The binder covered a largely helical surface of a bacterial colicin D immunity protein domain-containing protein, where aromatic and aliphatic side chains lay among acidic residues and lysines. The binding effects described here, like the structures behind them, were predicted rather than measured.

Target sequence: MSLEKEIKEEFIKGLKLIVKQGYNPEIATKYAFDFYLKNKITDKILYEVVEDIMIIDSGPEFILTEKELITLVKEKLNINISSVID

Starting binder sequence: SAFEGLSPEERRERRAEIDRRLDEVAARIKELIKAATPVIVAALPPSLSPEERAEELYRLQKEAVREIHADFEPEIDRILQ

Predicted structure:
């Protein structure tokens, strides 16, 4: 498994836990920001998704609801992070 | 290596210190990122459609984040080794 795949899987694993525990945008954005600072993200699509999440608390214009977060990840990464099994 | 020759307890202490230093840098970065938003919003052309406005706002905010992060990258690298 490539390093890019491992980094993506690690990010998604954490997001799934956040959604499962009850989506809180402050927790999600802090997780994404910490991830951004600690990892070298070379996958361009993953990089953009992480950026979108880490700026949620930058102003009301950037806030994502749980549904919007799930949609973002599904549309960009084709991954379902909902706690509801499909 | 920062962890070379350390006991498990010493490694946890070193990791905790790294995390503390990184949290301090992260707080400074986040403060600057949040300050950028109203400046960007005020600068957006009034002629943009709602969709164009949202796209441009995200684009400019992401550029600001990348520029701010780049300023701190040497310090972050030093902390993380």
């Amino acid at each position: 498994m490539s390093l890019e795949k491992e980094i993506k899987e690690e990010f998604i694993k954490g997001l799934k836990l956040i959604v499962k525990q009850g989506y809180n945008p402050e927790i999600a954005t802090k997780y994404a920001f910490d991830f951004y600072l600690k990892n070298k993200i070379t996958d361009k699509i993953l990089y953009e998704v992480v950026e979108d999440i880490m700026i949620i608390d930058s102003g009301p214009e950037f806030i994502l609801t749980e549904k919007e977060l799930i949609t973002l990840v599904k549309e960009k990464l084709n991954i379902n992070i909902s706690s509801v099994i499909d | 290596s920062a962890f070379e020759g350390l006991s498990p307890e010493e490694r946890r202490e070193r990791r905790a210190e790294i995390d503390r230093r990184l949290d301090e840098v992260a707080a400074r970065i986040k403060e600057l990122i949040k300050a950028a938003t109203p400046v960007i919003v005020a600068a957006l052309p009034p002629s943009l459609s709602p969709e164009e406005r949202a796209e441009e706002l995200y684009r400019l905010q992401k550029e600001a984040v990348r520029e701010i992060h780049a300023d701190f990258e040497p310090e972050i690298d030093r902390i993380l080794q």

The 81-residue minibinder met the target with two helices, the first contributing positions 19 to 41 and the second positions 57 to 80. Each mutant was built on, and compared with, the best design so far, called the baseline. Mutated residues always belong to the binder, and their contact partners to the target.

## Mutant 1

Q61A shortened a glutamine lying against target Ile55 and Phe62, while V41K and I76V replaced residues that grazed Glu61 and Leu37. Predicted affinity decreased. Lys41 formed a salt bridge with Glu61 and Val76 packed on Leu37, but Ala61 kept only Phe62. Contacts lost elsewhere, with target Phe33 and Met54, may have outweighed the gains.

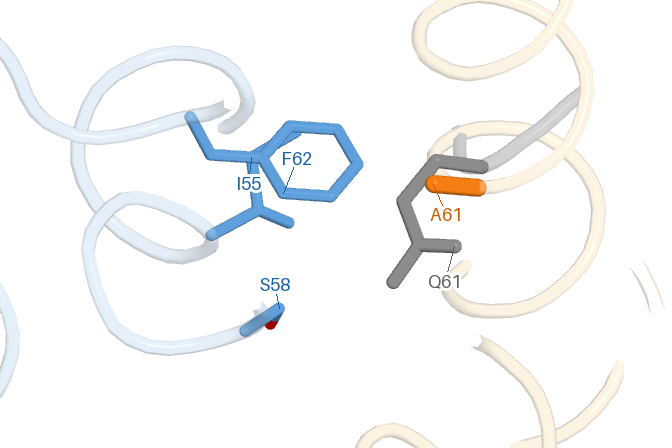
Q61A beside target Ile55, Ser58 and Phe62, with the old side chain gray, the new one orange and target residues blue. These views use one predicted model apiece and draw its polar contacts as dashes; only those that persist from model to model count as bonds in the text.

## Mutant 2

Y58K removed a ring resting on target Ile55 and Phe62; A2P, R21E and A27E changed positions without steady target contact. The calculation disfavored this set. Lys58 only brushed its neighbors, and binder Lys30 and Lys34 lost packing on Asp57, suggesting a looser fit.

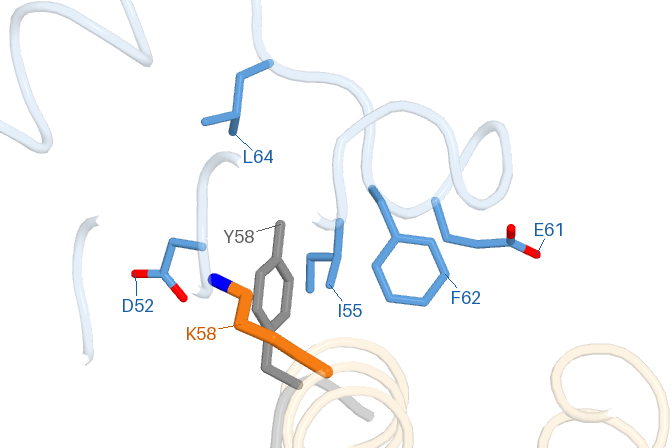
Y58K near target Asp52, Ile55 and Phe62.

## Mutant 3

I29Y, V41A, Q61V and K62R were combined. Ile29 had touched target Phe33, Val41 had grazed Glu61, Gln61 had covered Ile55 and Phe62, and Lys62 had paired with Asp52. Predicted affinity fell. Tyr29 additionally reached Tyr36 and Leu37, and Arg62 bridged to Glu48, Glu51 and Asp52. These gains apparently did not offset other changes, including lost packing on Ile55 and Met54.

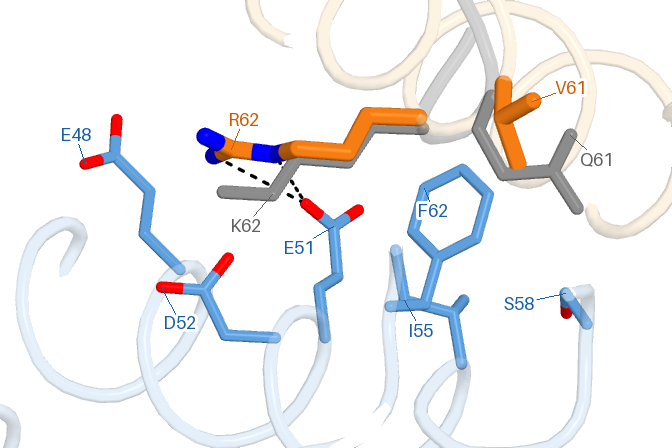
K62R and Q61V near target Glu48, Glu51, Asp52 and Phe62.

## Mutant 4

D23L removed a negative charge near target Asp34, and I29M changed a neighbor of Phe33. T37I replaced a hydrogen-bond partner of the Ser58 backbone, and Q61A again shortened the residue over Ile55 and Phe62. Predicted affinity increased, and all four mutations entered the baseline. Met29 spanned Phe33 and Leu37, Ile37 joined Ala61 on Phe62, and Leu23 made no steady contact. Less repulsion and more nonpolar packing probably helped, though no mutation was isolated.

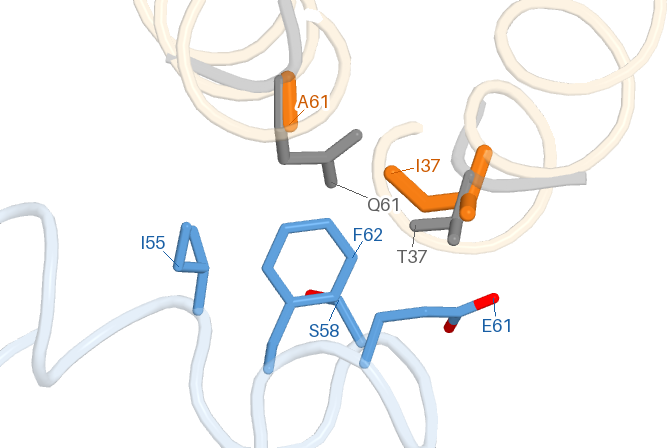
Q61A and T37I around target Ile55, Ser58 and Phe62.

## Mutant 5

A26V enlarged a residue on target Phe33, I37T restored threonine at the Phe62 contact, and E73L changed a noncontacting position. The calculation strongly disfavored the mutant and found no reliable binding mode. Losing the isoleucine may have mattered, although the starting design had tolerated threonine.

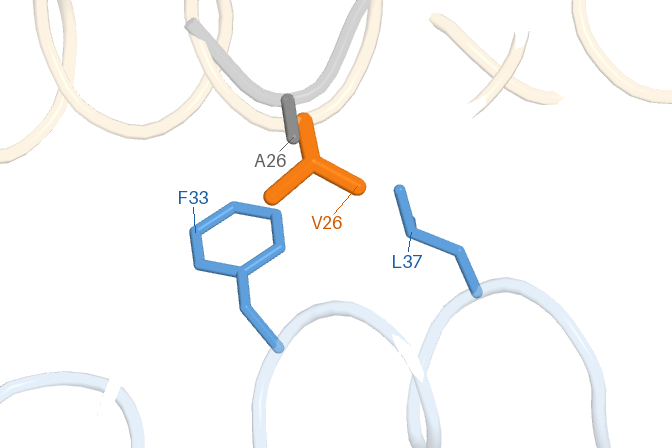
A26V overlaid on the baseline pose, near target Phe33 and Leu37.

## Mutant 6

D19N and L22Y altered residues that respectively paired with and packed against target Lys38. I37S shortened the Phe62 contact, and E73I lay outside the interface. Predicted affinity dropped sharply, and the binder's placement became uncertain. Removing both a charge and a nonpolar contact was a plausible cause.

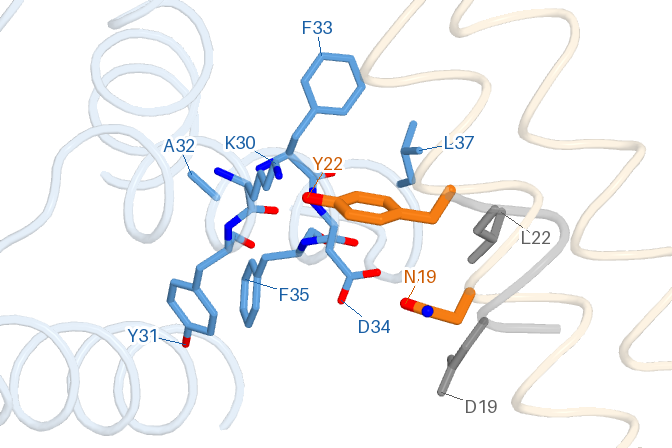
L22Y and D19N overlaid on the baseline pose, near target Phe33, Asp34 and Leu37.

## Mutant 7

M29I changed the residue spanning target Phe33 and Leu37, and A61R the one against Phe62; V39A and E67A involved no steady contacts. This combination was heavily disfavored by the calculation, with no dependable complex. Arginine may have been too large for the space beside Phe62.

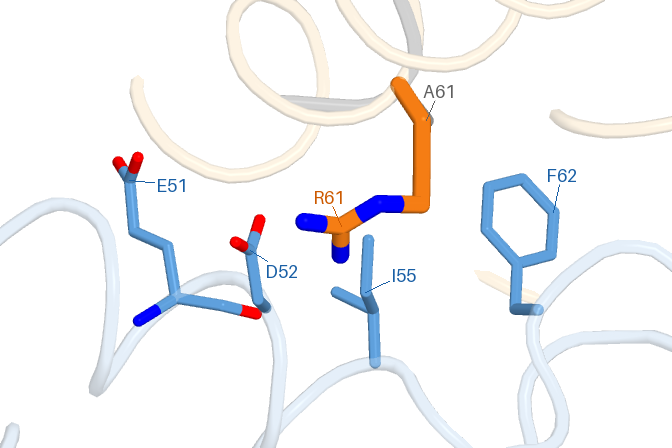
A61R overlaid on the baseline pose, near target Asp52, Ile55 and Phe62.

## Mutant 8

R66V replaced a salt-bridge partner of target Glu51, alongside E73P and D77N at noncontacting positions. A large decrease in predicted affinity followed. The binder adopted a different pose, with none of the new residues steadily touching the target. Besides the lost charge, proline may have disturbed the second helix, since it cannot donate a backbone hydrogen bond.

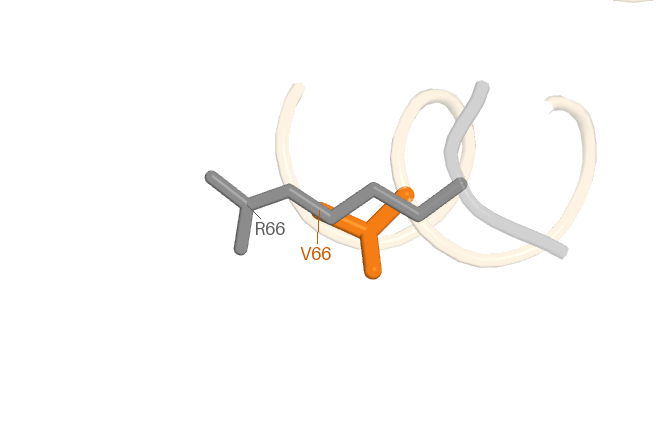
R66V with the baseline binder overlaid on the new pose and no target residue close enough to draw.

## Mutant 9

K30R changed a lysine that touched target Phe33, hydrogen-bonded to the Met54 backbone and paired with Asp57. I37V and H69K altered contacts with Phe62 and Tyr36, while V39A involved none. Predicted affinity decreased greatly. Val37 still touched Phe62, and Lys69 gained bonds to Tyr47 and Glu51. Arg30 kept the salt bridge but lost the backbone bond, suggesting that charge alone was insufficient there.

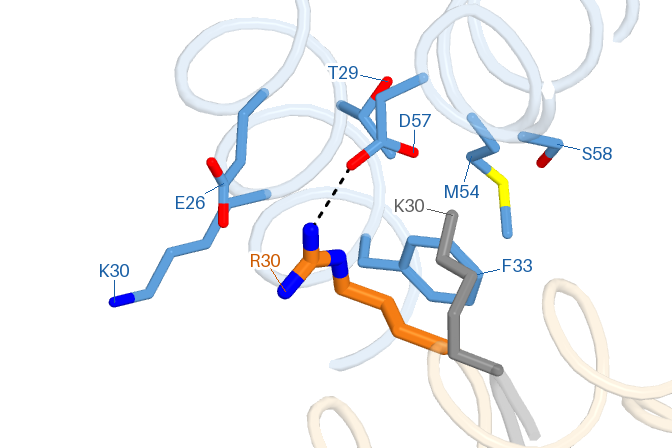
K30R among target Lys30, Phe33, Met54 and Asp57.

## Mutant 10

Y58Q replaced the ring on target Ile55 and Phe62. V41K changed a residue now without steady contact, and I76V one grazing Leu37. The calculation favored this mutant, which became the baseline. Gln58 hydrogen-bonded to Asp52 and Lys41 paired with Glu61, plausibly suiting this acidic region, while Val76 still only grazed Leu37. V41K and I76V had also appeared in the disfavored first mutant, so their value seemed to depend on context.

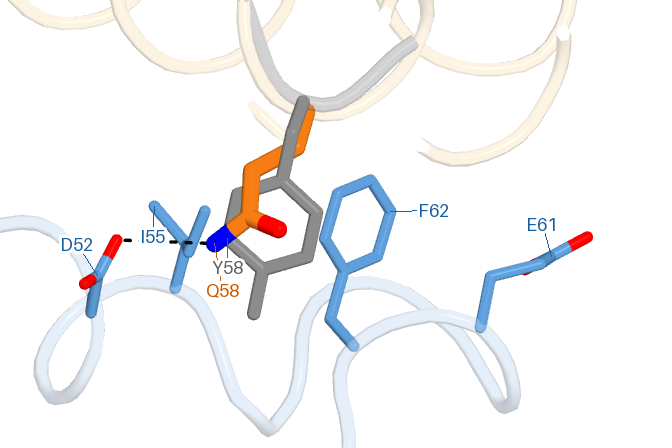
Y58Q near target Asp52, Ile55 and Phe62.

## Mutant 11

K30R again replaced the lysine contacting target Thr29, Phe33 and Asp57, joined by I37Y at the Phe62 contact and H69L at Tyr36. Predicted affinity fell steeply. Tyr37 spread from Ser58 to Phe62 and Leu69 added Met54. However, Arg30 lost the Thr29 hydrogen bond and approached the target's own Lys30, possibly causing repulsion.

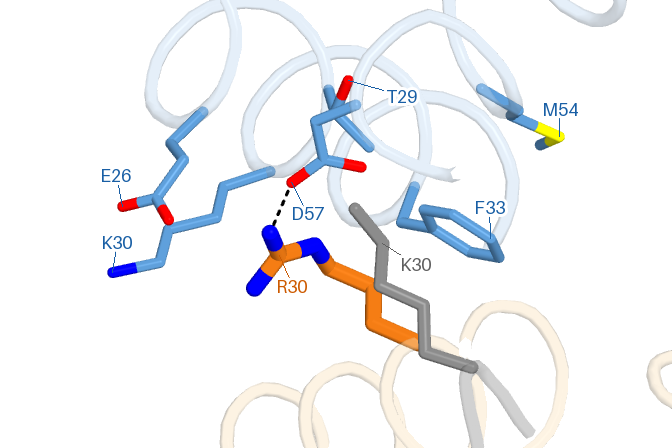
K30R near target Thr29, Lys30, Phe33 and Asp57.

## Mutant 12

K62E and R66Q replaced positive residues facing the target's acidic Glu51 and Asp52 patch. L22K and M29R put charges where nonpolar residues had touched Lys38 and Phe33. The calculation strongly disfavored the result, and the pose changed. Arg29 now paired with Glu61, while Glu62 sat near the like-charged Asp57. The original charge complementarity had probably been disrupted.

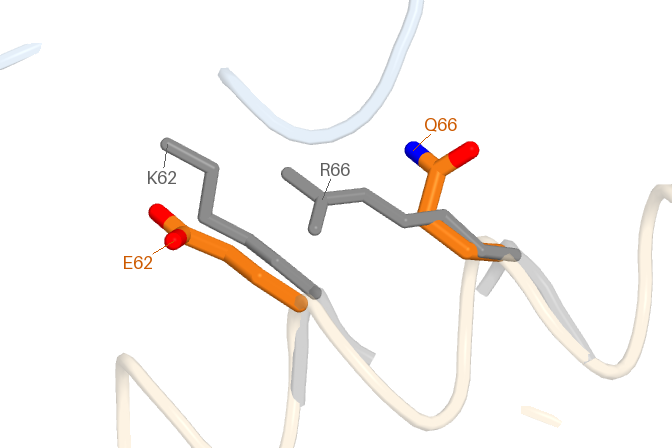
K62E and R66Q with the baseline binder overlaid on the new pose and no target residue close enough to draw.

## Mutant 13

A61F and K62Y placed rings at positions touching target Phe62 and the Glu51 and Asp52 pair; V76L changed a marginal Leu37 contact. Predicted affinity decreased markedly, and no trustworthy pose emerged. Crowding and lost salt bridges were both possible explanations.

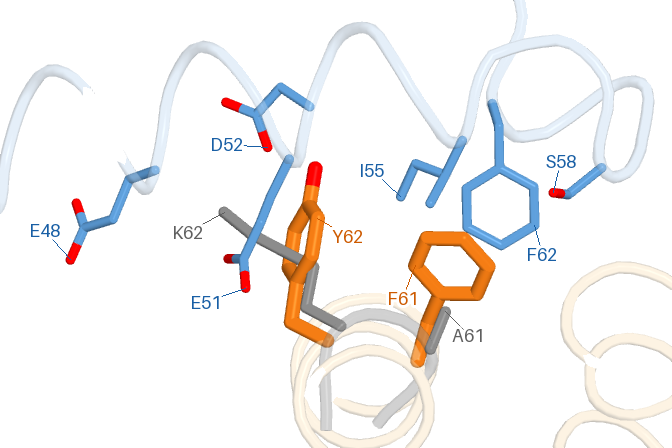
K62Y and A61F overlaid on the baseline pose, near target Glu51, Asp52 and Phe62.

## Mutant 14

K30N, K41E and K62G replaced lysines paired with target Asp57, Glu61, and Glu51 and Asp52, respectively. L80R changed a residue grazing Leu37 and Lys38. The mutant was strongly disfavored by the calculation and could not be placed confidently. Stripping positive charge from opposite these carboxylates was the likely reason.

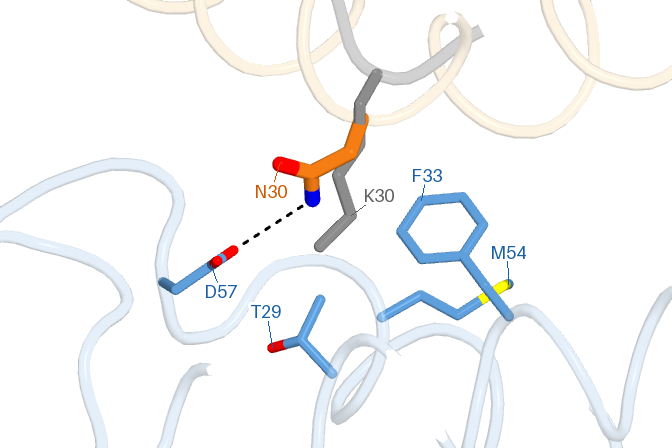
K30N near target Thr29, Phe33, Met54 and Asp57.

## Mutant 15

M29S shortened the contact with target Phe33 and Leu37, and K34R replaced a partner of Asp57. V25I changed a noncontacting residue, and L80R one grazing Leu37 and Lys38. Predicted affinity dropped substantially. Ile25 and Arg80 both reached Leu37, but Ser29 scarcely met Phe33 and Arg34 lost steady contact, which probably loosened the first helix.

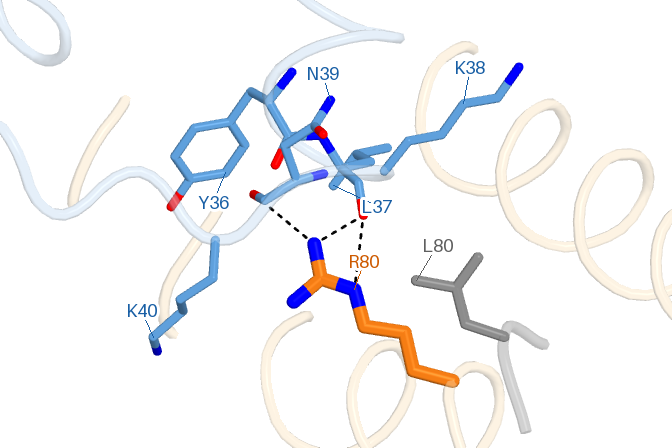
L80R near target Tyr36, Leu37 and Lys38.

## Mutant 16

A26L enlarged the residue on target Phe33, while K30Q and K34V replaced the lysines paired with Asp57. The calculation disfavored these changes. Leu26 touched target Lys30 and Phe33, but Gln30 only skimmed Thr29 and Asp57, and Val34 kept just Ser58. The added packing seemingly could not replace the salt bridges.

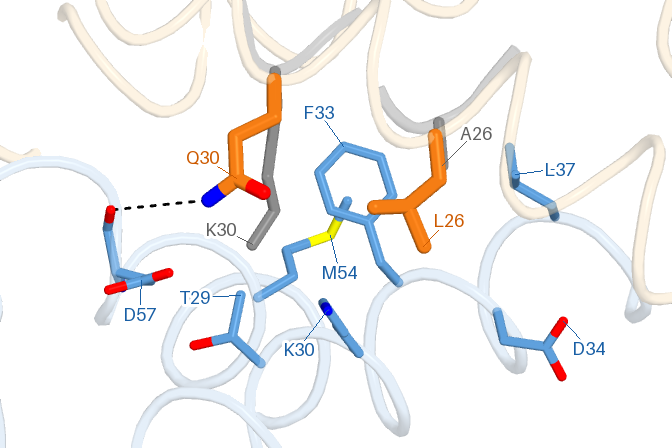
K30Q and A26L near target Thr29, Phe33 and Asp57.

## Mutant 17

A26I enlarged the same alanine on target Phe33, accompanied by S1G, L60G and E63Q at noncontacting positions. Predicted affinity rose, and all four were carried into the baseline. Ile26 packed against Phe33, Asp34 and Leu37, making it the likeliest contributor, though it was not tested alone. Valine and leucine had appeared here only alongside the loss of other contacts.

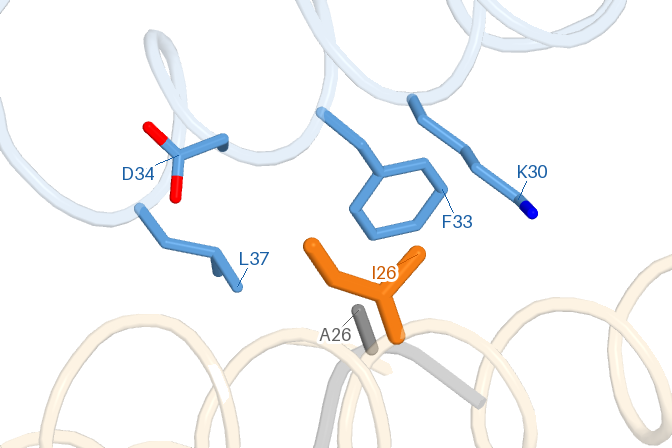
A26I against target Phe33, Asp34 and Leu37.

## Mutant 18

I26T changed that isoleucine on target Phe33, Asp34 and Leu37. L22V, L23V and L57N replaced leucines that respectively touched Lys38, grazed target Lys30, and covered Glu61 and Phe62. Predicted affinity declined. Val22 reached further residues and Val23 none, while Thr26 kept only Phe33 and Asn57 only Phe62. Polar side chains probably covered these patches less well.

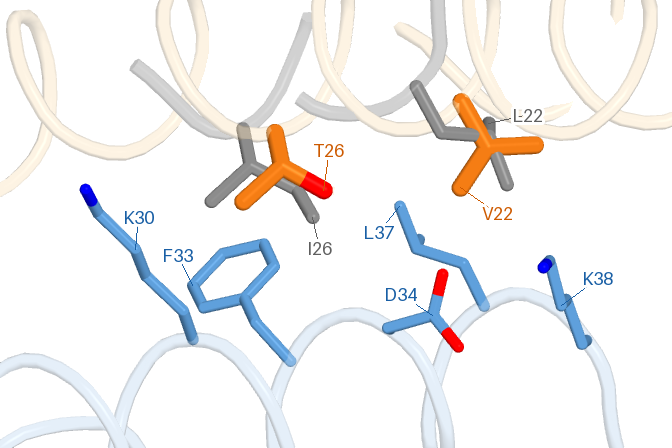
I26T and L22V near target Phe33, Asp34, Leu37 and Lys38.

## Mutant 19

K30Y replaced the lysine bonded to target Thr29, Met54 and Asp57, and I37R the isoleucine on Ser58 and Phe62. Q58Y and L80Y changed contacts with Asp52 and Lys38. The calculation heavily disfavored this mutant, leaving its pose unresolved. Losing the lysine's bonds while putting a charge against Phe62 may have been responsible.

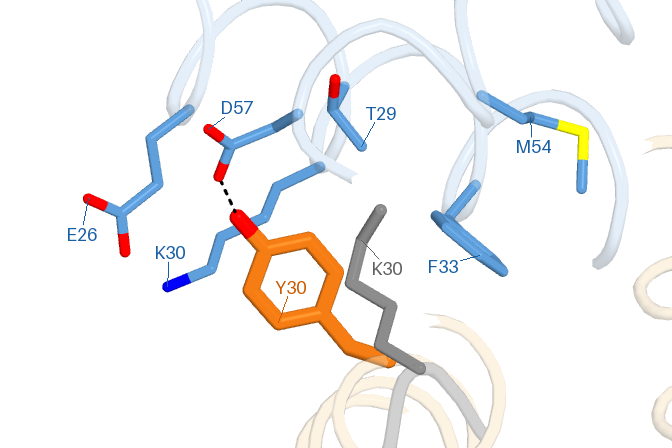
K30Y overlaid on the baseline pose, near target Thr29, Phe33, Met54 and Asp57.

## The final design

Mutant 17 was the best overall, with a confidently modelled interface and far higher predicted affinity than the start. It carried S1G, D23L, A26I, I29M, T37I, V41K, Y58Q, L60G, Q61A, E63Q and I76V.

Final sequence: GAFEGLSPEERRERRAEIDRRLLEVIARMKELIKAAIPVIKAALPPSLSPEERAEELQRGAKQAVREIHADFEPEVDRILQ

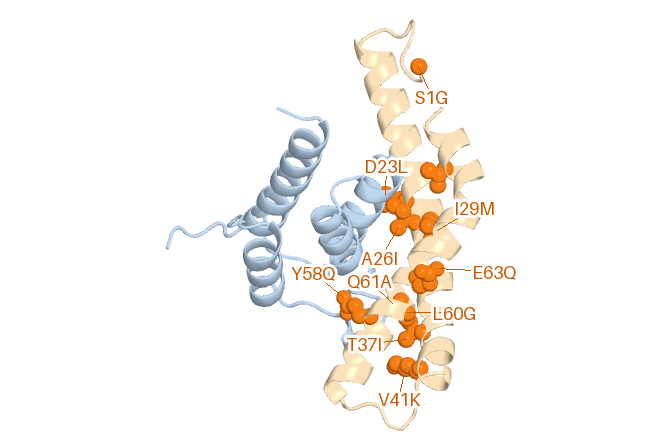
The final complex, with the target pale blue, the binder pale orange and side chains differing from the start as orange spheres.

## What the target wants

The predictions favored nonpolar side chains over two aromatic patches. Binder Ile26, Met29 and Ile33 covered target Phe33, the first two also reaching Leu37, while binder Ile37, Leu57 and the small Ala61 surrounded target Phe62. Binder Val65 and His69 packed on target Tyr36.

Around these patches, the favored designs matched the target's charges. Binder Lys30 and Lys34 paired with target Asp57, Lys41 with Glu61, Lys62 with Asp52, Arg66 with Glu51, and Asp19 with Lys38, while Gln58 hydrogen-bonded to Asp52. Every mutant that replaced binder Lys30 was disfavored, even with arginine.

The calculations argued against removing these charges, placing bulky residues at binder position 61, putting small polar or charged residues on the aromatic patches, and introducing proline into the second helix. Because mutations always came in groups, these preferences remained inferences.